The target is a flagellar brake protein from Vibrio.

Target sequence: MPITEDAIEELVTLLHPGTKLSATIHFGPDDRYLFSTSYIGCKPGQFLIIDLPPKAKEALIIRKLSNTEIVVRAITNTKLGHIVAFKSTIIVKASTPSALLFLRPPTHFASKPVRQHERHSMDIPAEVKSNDVAYSGRLIDFSASGCAIYIAGENELSSNSVIEVQSDLSDYLPEGVKFSIVNIVKERGGHKLGIKFSDTIEINDELKQALVEHAYLSSRY

Starting minibinder: SDNYTAQELRDLLLKELERYVKETKDEGLKELAGMFIDYIEDDIYDKEELENIRSAMIEELPGI

Structure prediction before any mutation:
């Protein structure tokens, strides 16, 4: 089922300037052009703007674009990691100062969040302890069900191991919550740890305030 | 049944996307698969999140 008018306002919040898009222009049965592009912006209630890269511009130079159907897909970097698709029509191609496509606002869109719980980006000190070895790292995101910690350099940490985690957020966690490494990804001379909590925790008002404050402070750098 | 760890599932999805990029003839679909590769590589995910990404890949990439 298509989403309501309130969901269209949500679509605008999911698309940030620079968001990578896959666009498909439909000219008719078995006549389509698919290209990657980026989201530029919108004027609410009037239009959305996407880039028209040089390769796409050349491929479309002889085609009628006005009122032609377009399907847009985005894999967004929201707190829930939405994967989004919508259908619209092209209003106009602008050529100056650069090539852009103006799209009618869609009446509905489809979305699928990847995450169940919002992730709050941050950059605060954290310590990971495993088998009596302590590693200094940075807490880089936090949600009701887990967090991510970056540790520079070498370590002996492994997936599926239970660890101890300490940070400025530790006092907000209920007693007895255990932390398990579920994924390790190599990154820039170190490792990013995906950590799952043994139970989904409640984000009460005090924790929510701390998450907002730490997310704000990390964005200043 | 499917008994992958998060680490194994991540590796499997990236392998399947890279294969899709090699084999598919549609340049736009190659680019969309590349967007999924970037999405998976740019962050870290648990198993349930990776299952949701897998579901989206199946919906958006014909024949994957």
């Amino acid at each position: 089922m298509p989403i309501t008018e309130d969901a269209i306002e949500e679509l605008v919040t999911l698309l940030h300037p620079g968001t990578k898009l896959s666009a498909t222009i439909h000219f008719g049965p078995d006549d389509r052009y698919l290209f990657s592009t980026s989201y530029i912006g919108c004027k609410p209630g009037q239009f959305l703007i996407i880039d028209l890269p040089p390769k796409a511009k050349e491929a479309l130079i002889i085609r009628k674009l006005s009122n032609t159907e377009i399907v847009v897909r985005a894999i967004t970097n929201t707190k829930l990691g939405h994967i989004v698709a919508f259908k619209s029509t092209i209003i106009v191609k602008a050529s100056t100062p650069s090539a852009l496509l103006f799209l009618r606002p869609p009446t509905h869109f489809a979305s699928k969040p990847v995450r169940q719980h919002e992730r709050h980006s941050m950059d605060i000190p954290a310590e990971v302890k495993s088998n009596d070895v302590a590693y200094s790292g940075r807490l880089i995101d936090f949600s009701a069900s887990g967090c991510a910690i970056y540790i520079a350099g070498e370590n002996e940490l492994s997936s599926n191991s239970v660890i101890e985690v300490q940070s400025d957020l530790s006092d907000y966690l209920p007693e007895g919550v255990k932390f398990s490494i579920v994924n390790i990804v190599k990154e820039r001379g170190g490792h990013k740890l995906g950590i799952k909590f043994s139970d989904t925790i409640e984000i009460n008002d005090e924790l929510k305030q701390a998450l907002v404050e730490h997310a704000y402070l990390s964005s200043r750098y | 049944s499917d008994n992958y760890t998060a680490q194994e599932l991540r590796d499997l999805l990236l392998k399947e996307l890279e294969r899709y990029v090699k084999e598919t003839k549609d340049e736009g679909l190659k680019e969309l698969a590349g967007m999924f590769i970037d999405y998976i590589e740019d962050d870290i995910y648990d198993k349930e999140e990776l299952e949701n990404i897998r579901s989206a890949m199946i919906e958006e990439l014909p024949g994957i």

The structures and effects on binding described here are a prediction model's best guesses, not measurements.

## Mutant 1: Met35Arg/Glu60Arg

Met35Arg/Glu60Arg is strongly disfavored by the calculation. In the starting design, our first parent, binder Met35 lies against target Lys20, Leu21 and Ser22, while Glu60 forms a salt bridge with target Arg73. The mutant cannot be placed reliably. An arginine facing Arg73 would plausibly be repelled, though either mutation could be responsible.

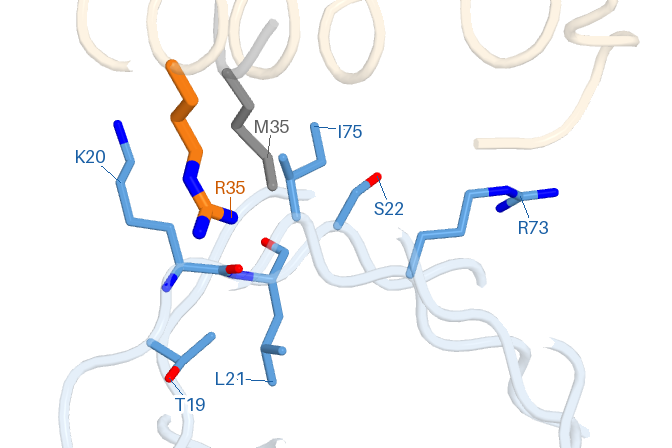
Met35Arg laid onto the parent's pose near target Lys20, Leu21 and Ser22, with the old side chain gray, the new one orange and target residues blue. In every panel, a dashed line is a polar contact in that particular model; only those that persist from model to model count as bonds in the text.

## Mutant 2: Glu49Lys/Asn52Glu

With Glu49Lys/Asn52Glu, computed binding goes down sharply. The parent's Glu49 pairs with target Arg115 and Arg119, and its Asn52 hydrogen-bonds to the backbone of target Val114. No dependable complex emerges, but both swaps look chemically awkward: lysine brings positive charge to the arginines, and glutamate lacks asparagine's hydrogen-bond donor.

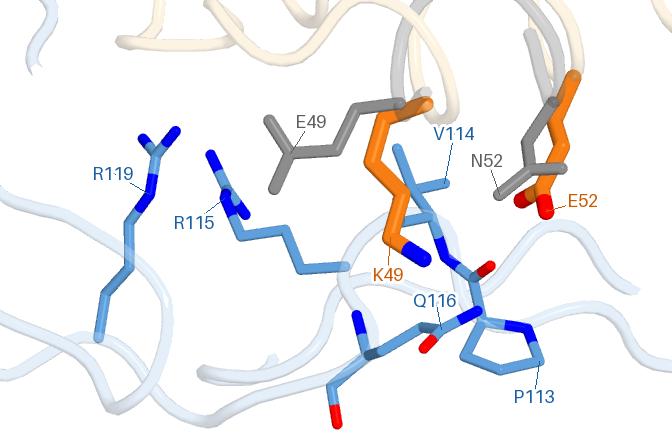
Glu49Lys/Asn52Glu beside target Val114, Arg115 and Arg119.

## Mutant 3: Glu49Lys/Ala56Leu

The calculation heavily disfavors Glu49Lys/Ala56Leu, and the binder's placement is again uncertain. Binder Ala56 normally touches target Ile83, where leucine might be too bulky. The charge reversal shared with the previous mutant is a natural suspect, although it is not tested alone.

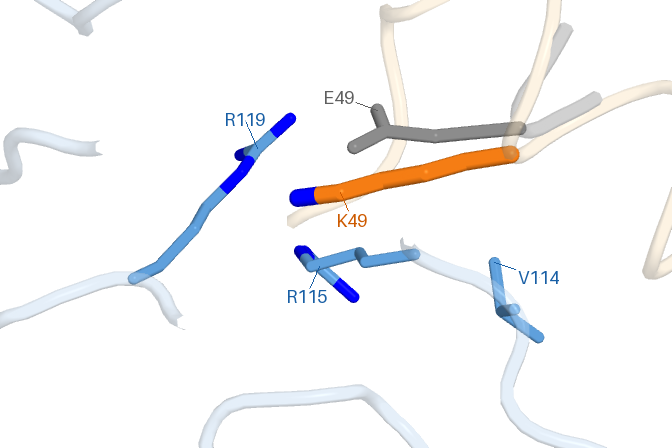
Glu49Lys laid onto the parent's pose near target Val114, Arg115 and Arg119.

## Mutant 4: Leu29Arg/Glu49Pro

Computed binding goes down for Leu29Arg/Glu49Pro. Binder Arg29 keeps leucine's contact with target Leu34. Pro49 still rests against target Val114 and Arg115 but cannot form glutamate's salt bridges, and it may strain the binder's third helix. The hydrogen bond from binder Tyr39 to the backbone of target Gly81 also disappears.

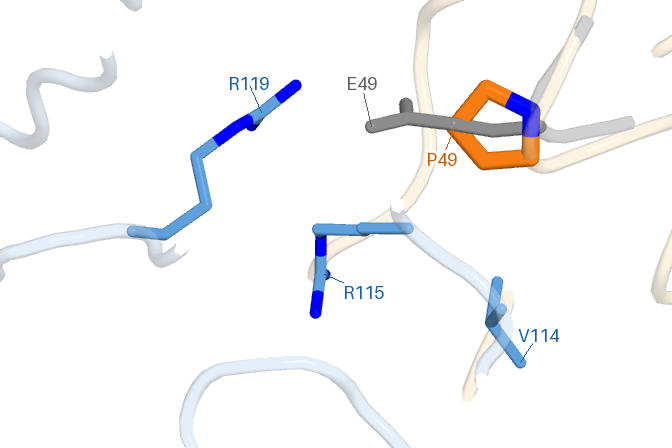
Glu49Pro with target Val114, Arg115 and Arg119.

## Mutant 5: Leu32Phe/Ile44Thr

Leu32Phe/Ile44Thr is strongly favored by the calculation and becomes the parent. In the binder's second helix, Leu32 touches only target Ser22, whereas the larger phenylalanine also reaches Arg73 and Ile75 on the target's strands.

In the following loop, Thr44 gives up isoleucine's contacts with target Val185 and Leu193, but adds a side-chain hydrogen bond to target Arg119 and a backbone one to Arg115. Broader packing and a better polar match may both contribute.

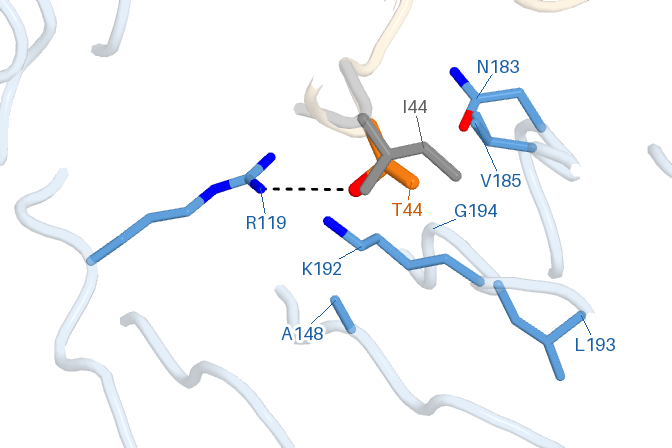
Ile44Thr among target Arg119, Asn183, Val185, Lys192 and Gly194.

## Mutant 6: Gln7Asn/Thr44Asp

Gln7Asn/Thr44Asp sends computed binding far down, leaving no trustworthy bound arrangement. The parent's Gln7 hydrogen-bonds to the backbone of target Ile184, which the shorter asparagine may not reach. Binder Thr44 nestles against target Asn183, Lys192 and Gly194, where partly burying a charged aspartate could be costly.

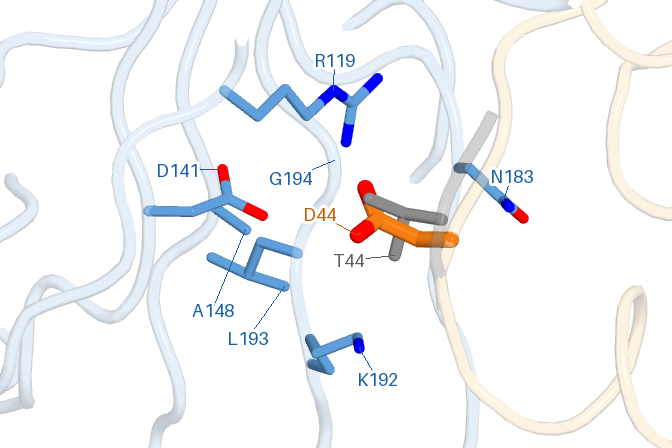
Thr44Asp near target Arg119, Asp141, Asn183 and Lys192.

## Mutant 7: Met35Phe/Asp38Ser

Met35Phe/Asp38Ser leaves computed binding essentially unchanged, so the parent stays. Binder Phe35 keeps methionine's contacts with target Lys20 and Leu21 and adds Ser22 and Ser36, with no net benefit for the pair. Binder Asp38 only grazes target Lys20 in this parent, so little may be lost when serine makes no lasting contact.

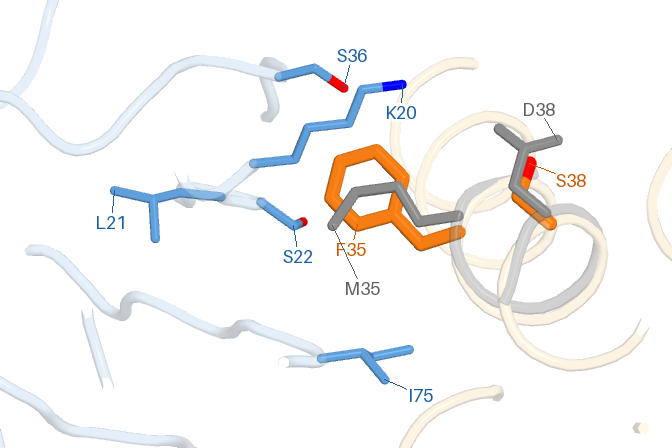
Met35Phe/Asp38Ser beside target Lys20, Leu21, Ser22 and Ser36.

## Mutant 8: Glu49Gln/Glu60Asp

For Glu49Gln/Glu60Asp, computed binding drops steeply. Binder Asp60 preserves the salt bridge to target Arg73. Gln49 stays against target Val114 and Arg115, but trades the salt bridges to Arg115 and Arg119 for a hydrogen bond to Arg115. Since glutamine is about the size of glutamate, this suggests that charge matters at position 49, though shortening residue 60 may also count.

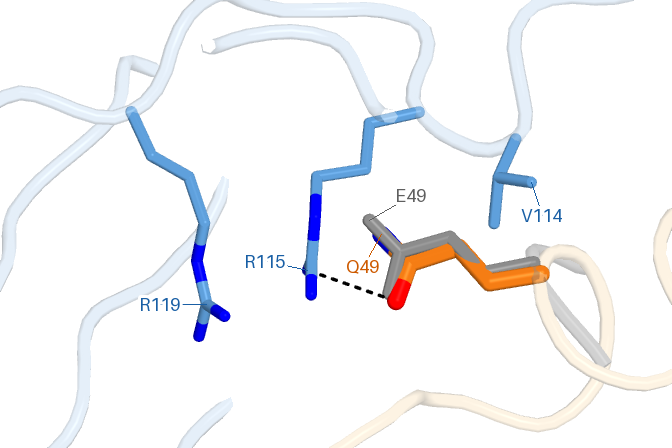
Glu49Gln with target Val114, Arg115 and Arg119.

## Mutant 9: Gln7Tyr/Tyr45His

Gln7Tyr/Tyr45His is disfavored by a wide margin in the calculation. Binder Tyr7 still touches target Ser159 but loses the hydrogen bonds to the backbone of Val182 and Ile184. His45 keeps its backbone bond to target Asn183, yet no longer covers target Val114 and Arg115, perhaps because its ring is smaller and more polar. The salt bridge between binder Glu49 and Arg115 goes too.

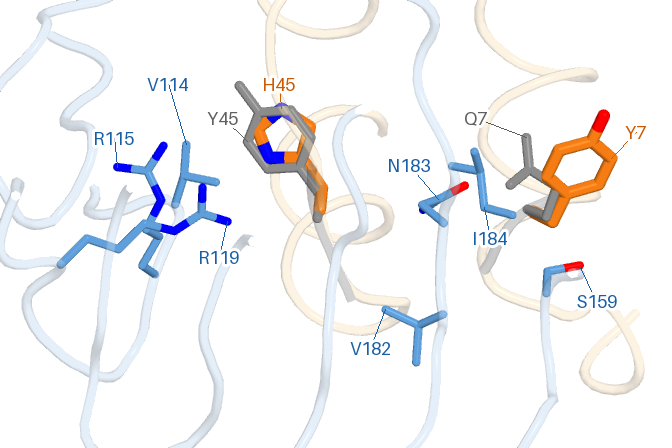
Gln7Tyr/Tyr45His with target Val114, Arg115, Ser159 and Asn183.

## Mutant 10: Leu29Asn/Glu60Phe

Computed binding goes up with Leu29Asn/Glu60Phe, and both mutations are carried forward. Binder Phe60 gives up the salt bridge to target Arg73 and settles onto target Ile83, Ala85 and Ala110, a nonpolar patch suited to an aromatic ring. Meanwhile, binder position 29 exchanges its contact with target Leu34 for a hydrogen bond to Arg73, which the backbone of binder Gly28 also engages. The mutations may be complementary, with one supplying Arg73 a partner as the other leaves.

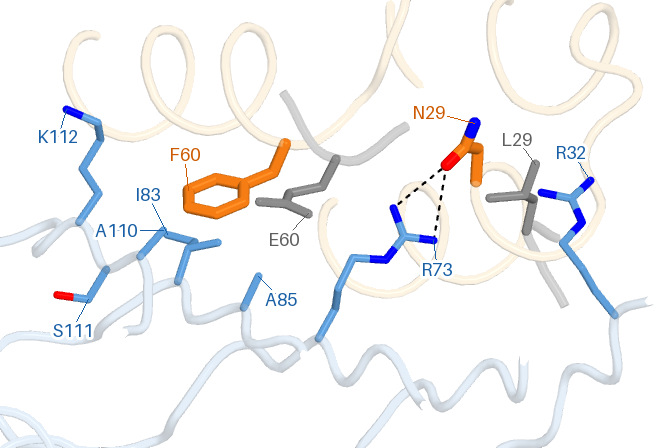
Leu29Asn/Glu60Phe near target Arg73, Ile83, Ala85 and Ala110.

## Mutant 11: Phe36Ile/Tyr45Phe

The calculation favors Phe36Ile/Tyr45Phe, making it the new parent. Binder Ile36 still meets target Ile75 but no longer Ile83. Phe45 behaves like tyrosine, lying against target Val114 and Arg115 with its backbone bonded to target Asn183. The hydroxyl appears dispensable, but these contacts do not explain the gain.

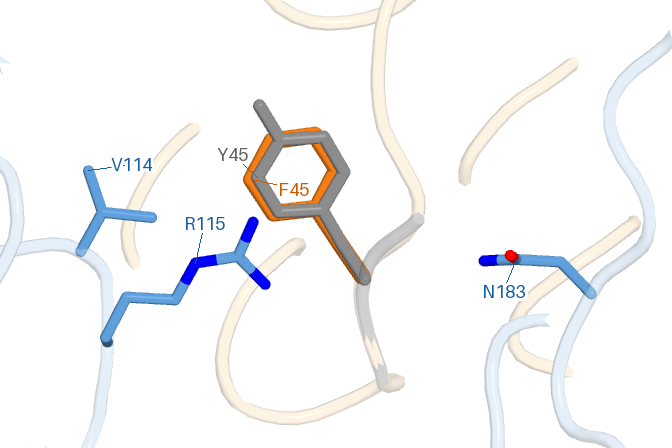
Tyr45Phe beside target Val114, Arg115 and Asn183.

## Mutant 12: Thr44Phe/Phe45Leu

Thr44Phe/Phe45Leu brings a large fall in computed binding. Binder residue 44 shifts from target Val185 and Lys192 toward Val182 and Asn183, and Leu45 only brushes target Val114, Arg119 and Asn183. Binder Glu48 and Glu49 lose their polar links to target Gln116 and Arg115, respectively. Moving the ring one position along may unseat the loop and the helix after it.

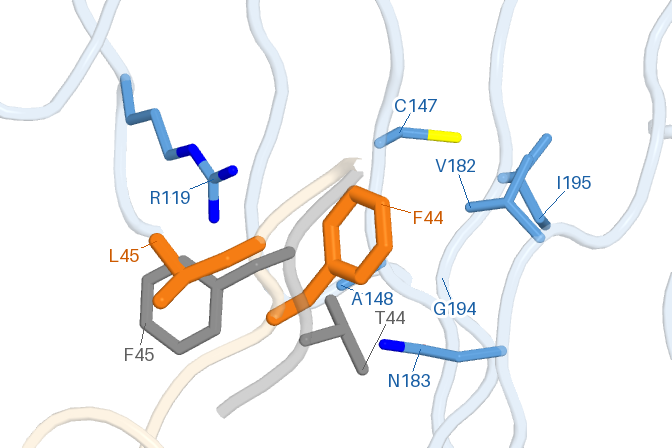
Thr44Phe/Phe45Leu among target Arg119, Val182, Asn183 and Gly194.

## Mutant 13: Gln7Asp/Phe45Asn

The calculation strongly disfavors Gln7Asp/Phe45Asn. Binder Asp7 loses glutamine's hold on the stretch from target Val182 to Ile184. Asn45 touches target Asn183 but gives up the backbone hydrogen bond there, along with the ring's contacts to target Val114 and Arg115. Both replacements are probably too small for these roles.

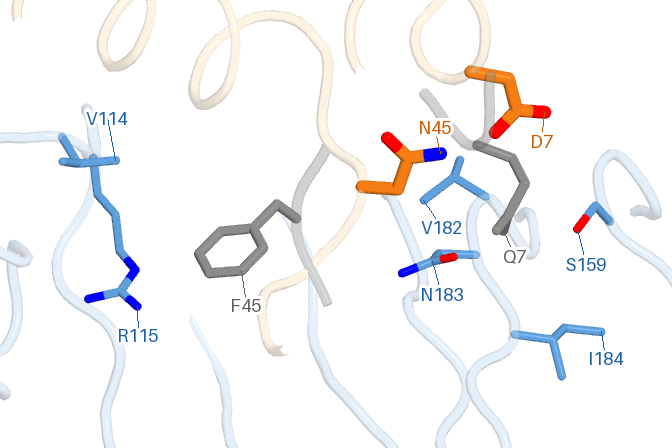
Gln7Asp/Phe45Asn with target Val114, Arg115, Val182, Asn183 and Ile184.

## Mutant 14: Asp26Ser/Asn52Thr

With Asp26Ser/Asn52Thr, computed binding goes down. Neutral Ser26 cannot keep the binder's salt bridge to target Arg32. Thr52 still touches target Val114 but lacks asparagine's hydrogen bond to its backbone, perhaps for want of reach. Either loss could account for the decline.

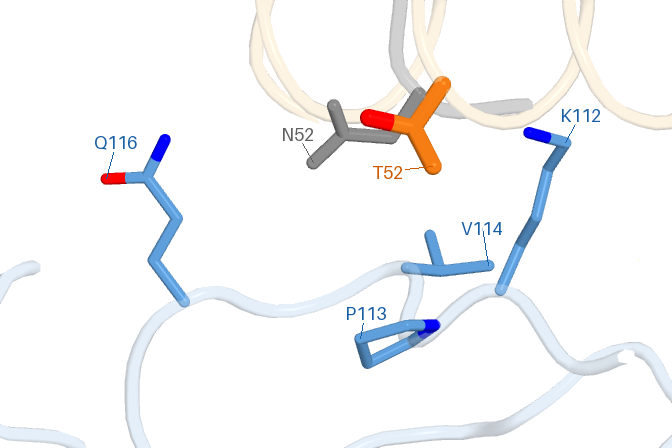
Asn52Thr near target Lys112, Pro113, Val114 and Gln116.

## Mutant 15: Met35Val/Phe60Leu

Met35Val/Phe60Leu is disfavored by the calculation. Binder Met35 makes only glancing contacts in this parent, and valine meets target Ile75 while binder Ile36 loses touch with it. Leu60 gains a backbone hydrogen bond to target Arg73 and keeps Ala85, but leaves target Ile83, Ala110 and Lys112. The smaller footprint is a plausible cause.

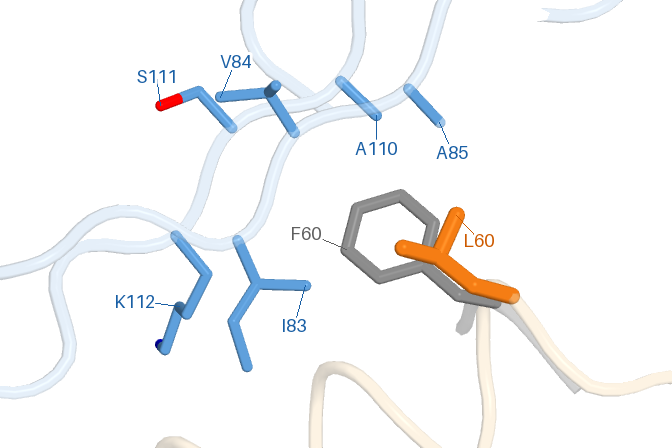
Phe60Leu beside target Ile83, Ala85, Ala110 and Lys112.

## Mutant 16: Thr44Pro/Phe45Tyr

Thr44Pro/Phe45Tyr lowers computed binding. Binder Tyr45 makes the same contacts as phenylalanine. Pro44 adds contacts with target Asn183 and Leu193 but loses the backbone hydrogen bond to target Arg115, and binder Thr5 and Ala6 lose touch with the target. Proline may constrain the loop unfavorably, though the restored hydroxyl could also play a part.

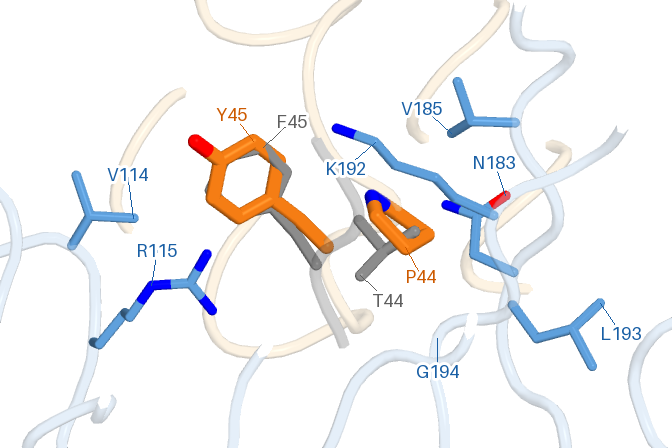
Thr44Pro/Phe45Tyr among target Val114, Arg115, Asn183, Val185 and Lys192.

## The final design and what the target wants

The best design is mutant 11, strongly favored over the start by the calculation. It carries Leu29Asn/Leu32Phe/Phe36Ile/Ile44Thr/Tyr45Phe/Glu60Phe.

Final sequence: SDNYTAQELRDLLLKELERYVKETKDEGNKEFAGMIIDYIEDDTFDKEELENIRSAMIEFLPGI

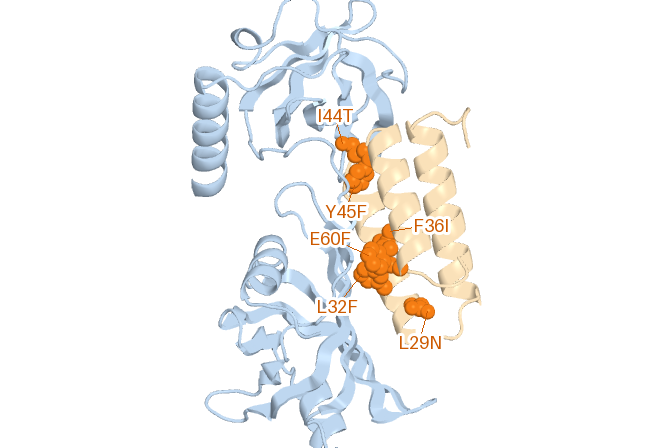
The final complex, with the target pale blue, the binder pale orange and side chains that differ from the start as orange spheres.

Because the mutations come in pairs, preferences at single positions are inferences. Around target Val114, Arg115 and Arg119, the predictions favor a negative charge at binder position 49, a six-membered aromatic ring at 45 and a compact, uncharged threonine at 44. Along the target's strands, they favor phenylalanine at binder position 32, against target Ile75, and at 60, over target Ile83, Ala85 and Ala110, with binder Asn29 as a polar partner for target Arg73.

The predictions also favor keeping binder Gln7 and Asn52, whose amides reach the target's backbone, and Asp26, opposite target Arg32. Isoleucine serves at binder position 36, and 35 and 38 accept at least some change. They argue against removing or reversing the charge at 49, putting smaller side chains at 45, placing aspartate, phenylalanine or proline at 44, and facing target Arg73 with another arginine.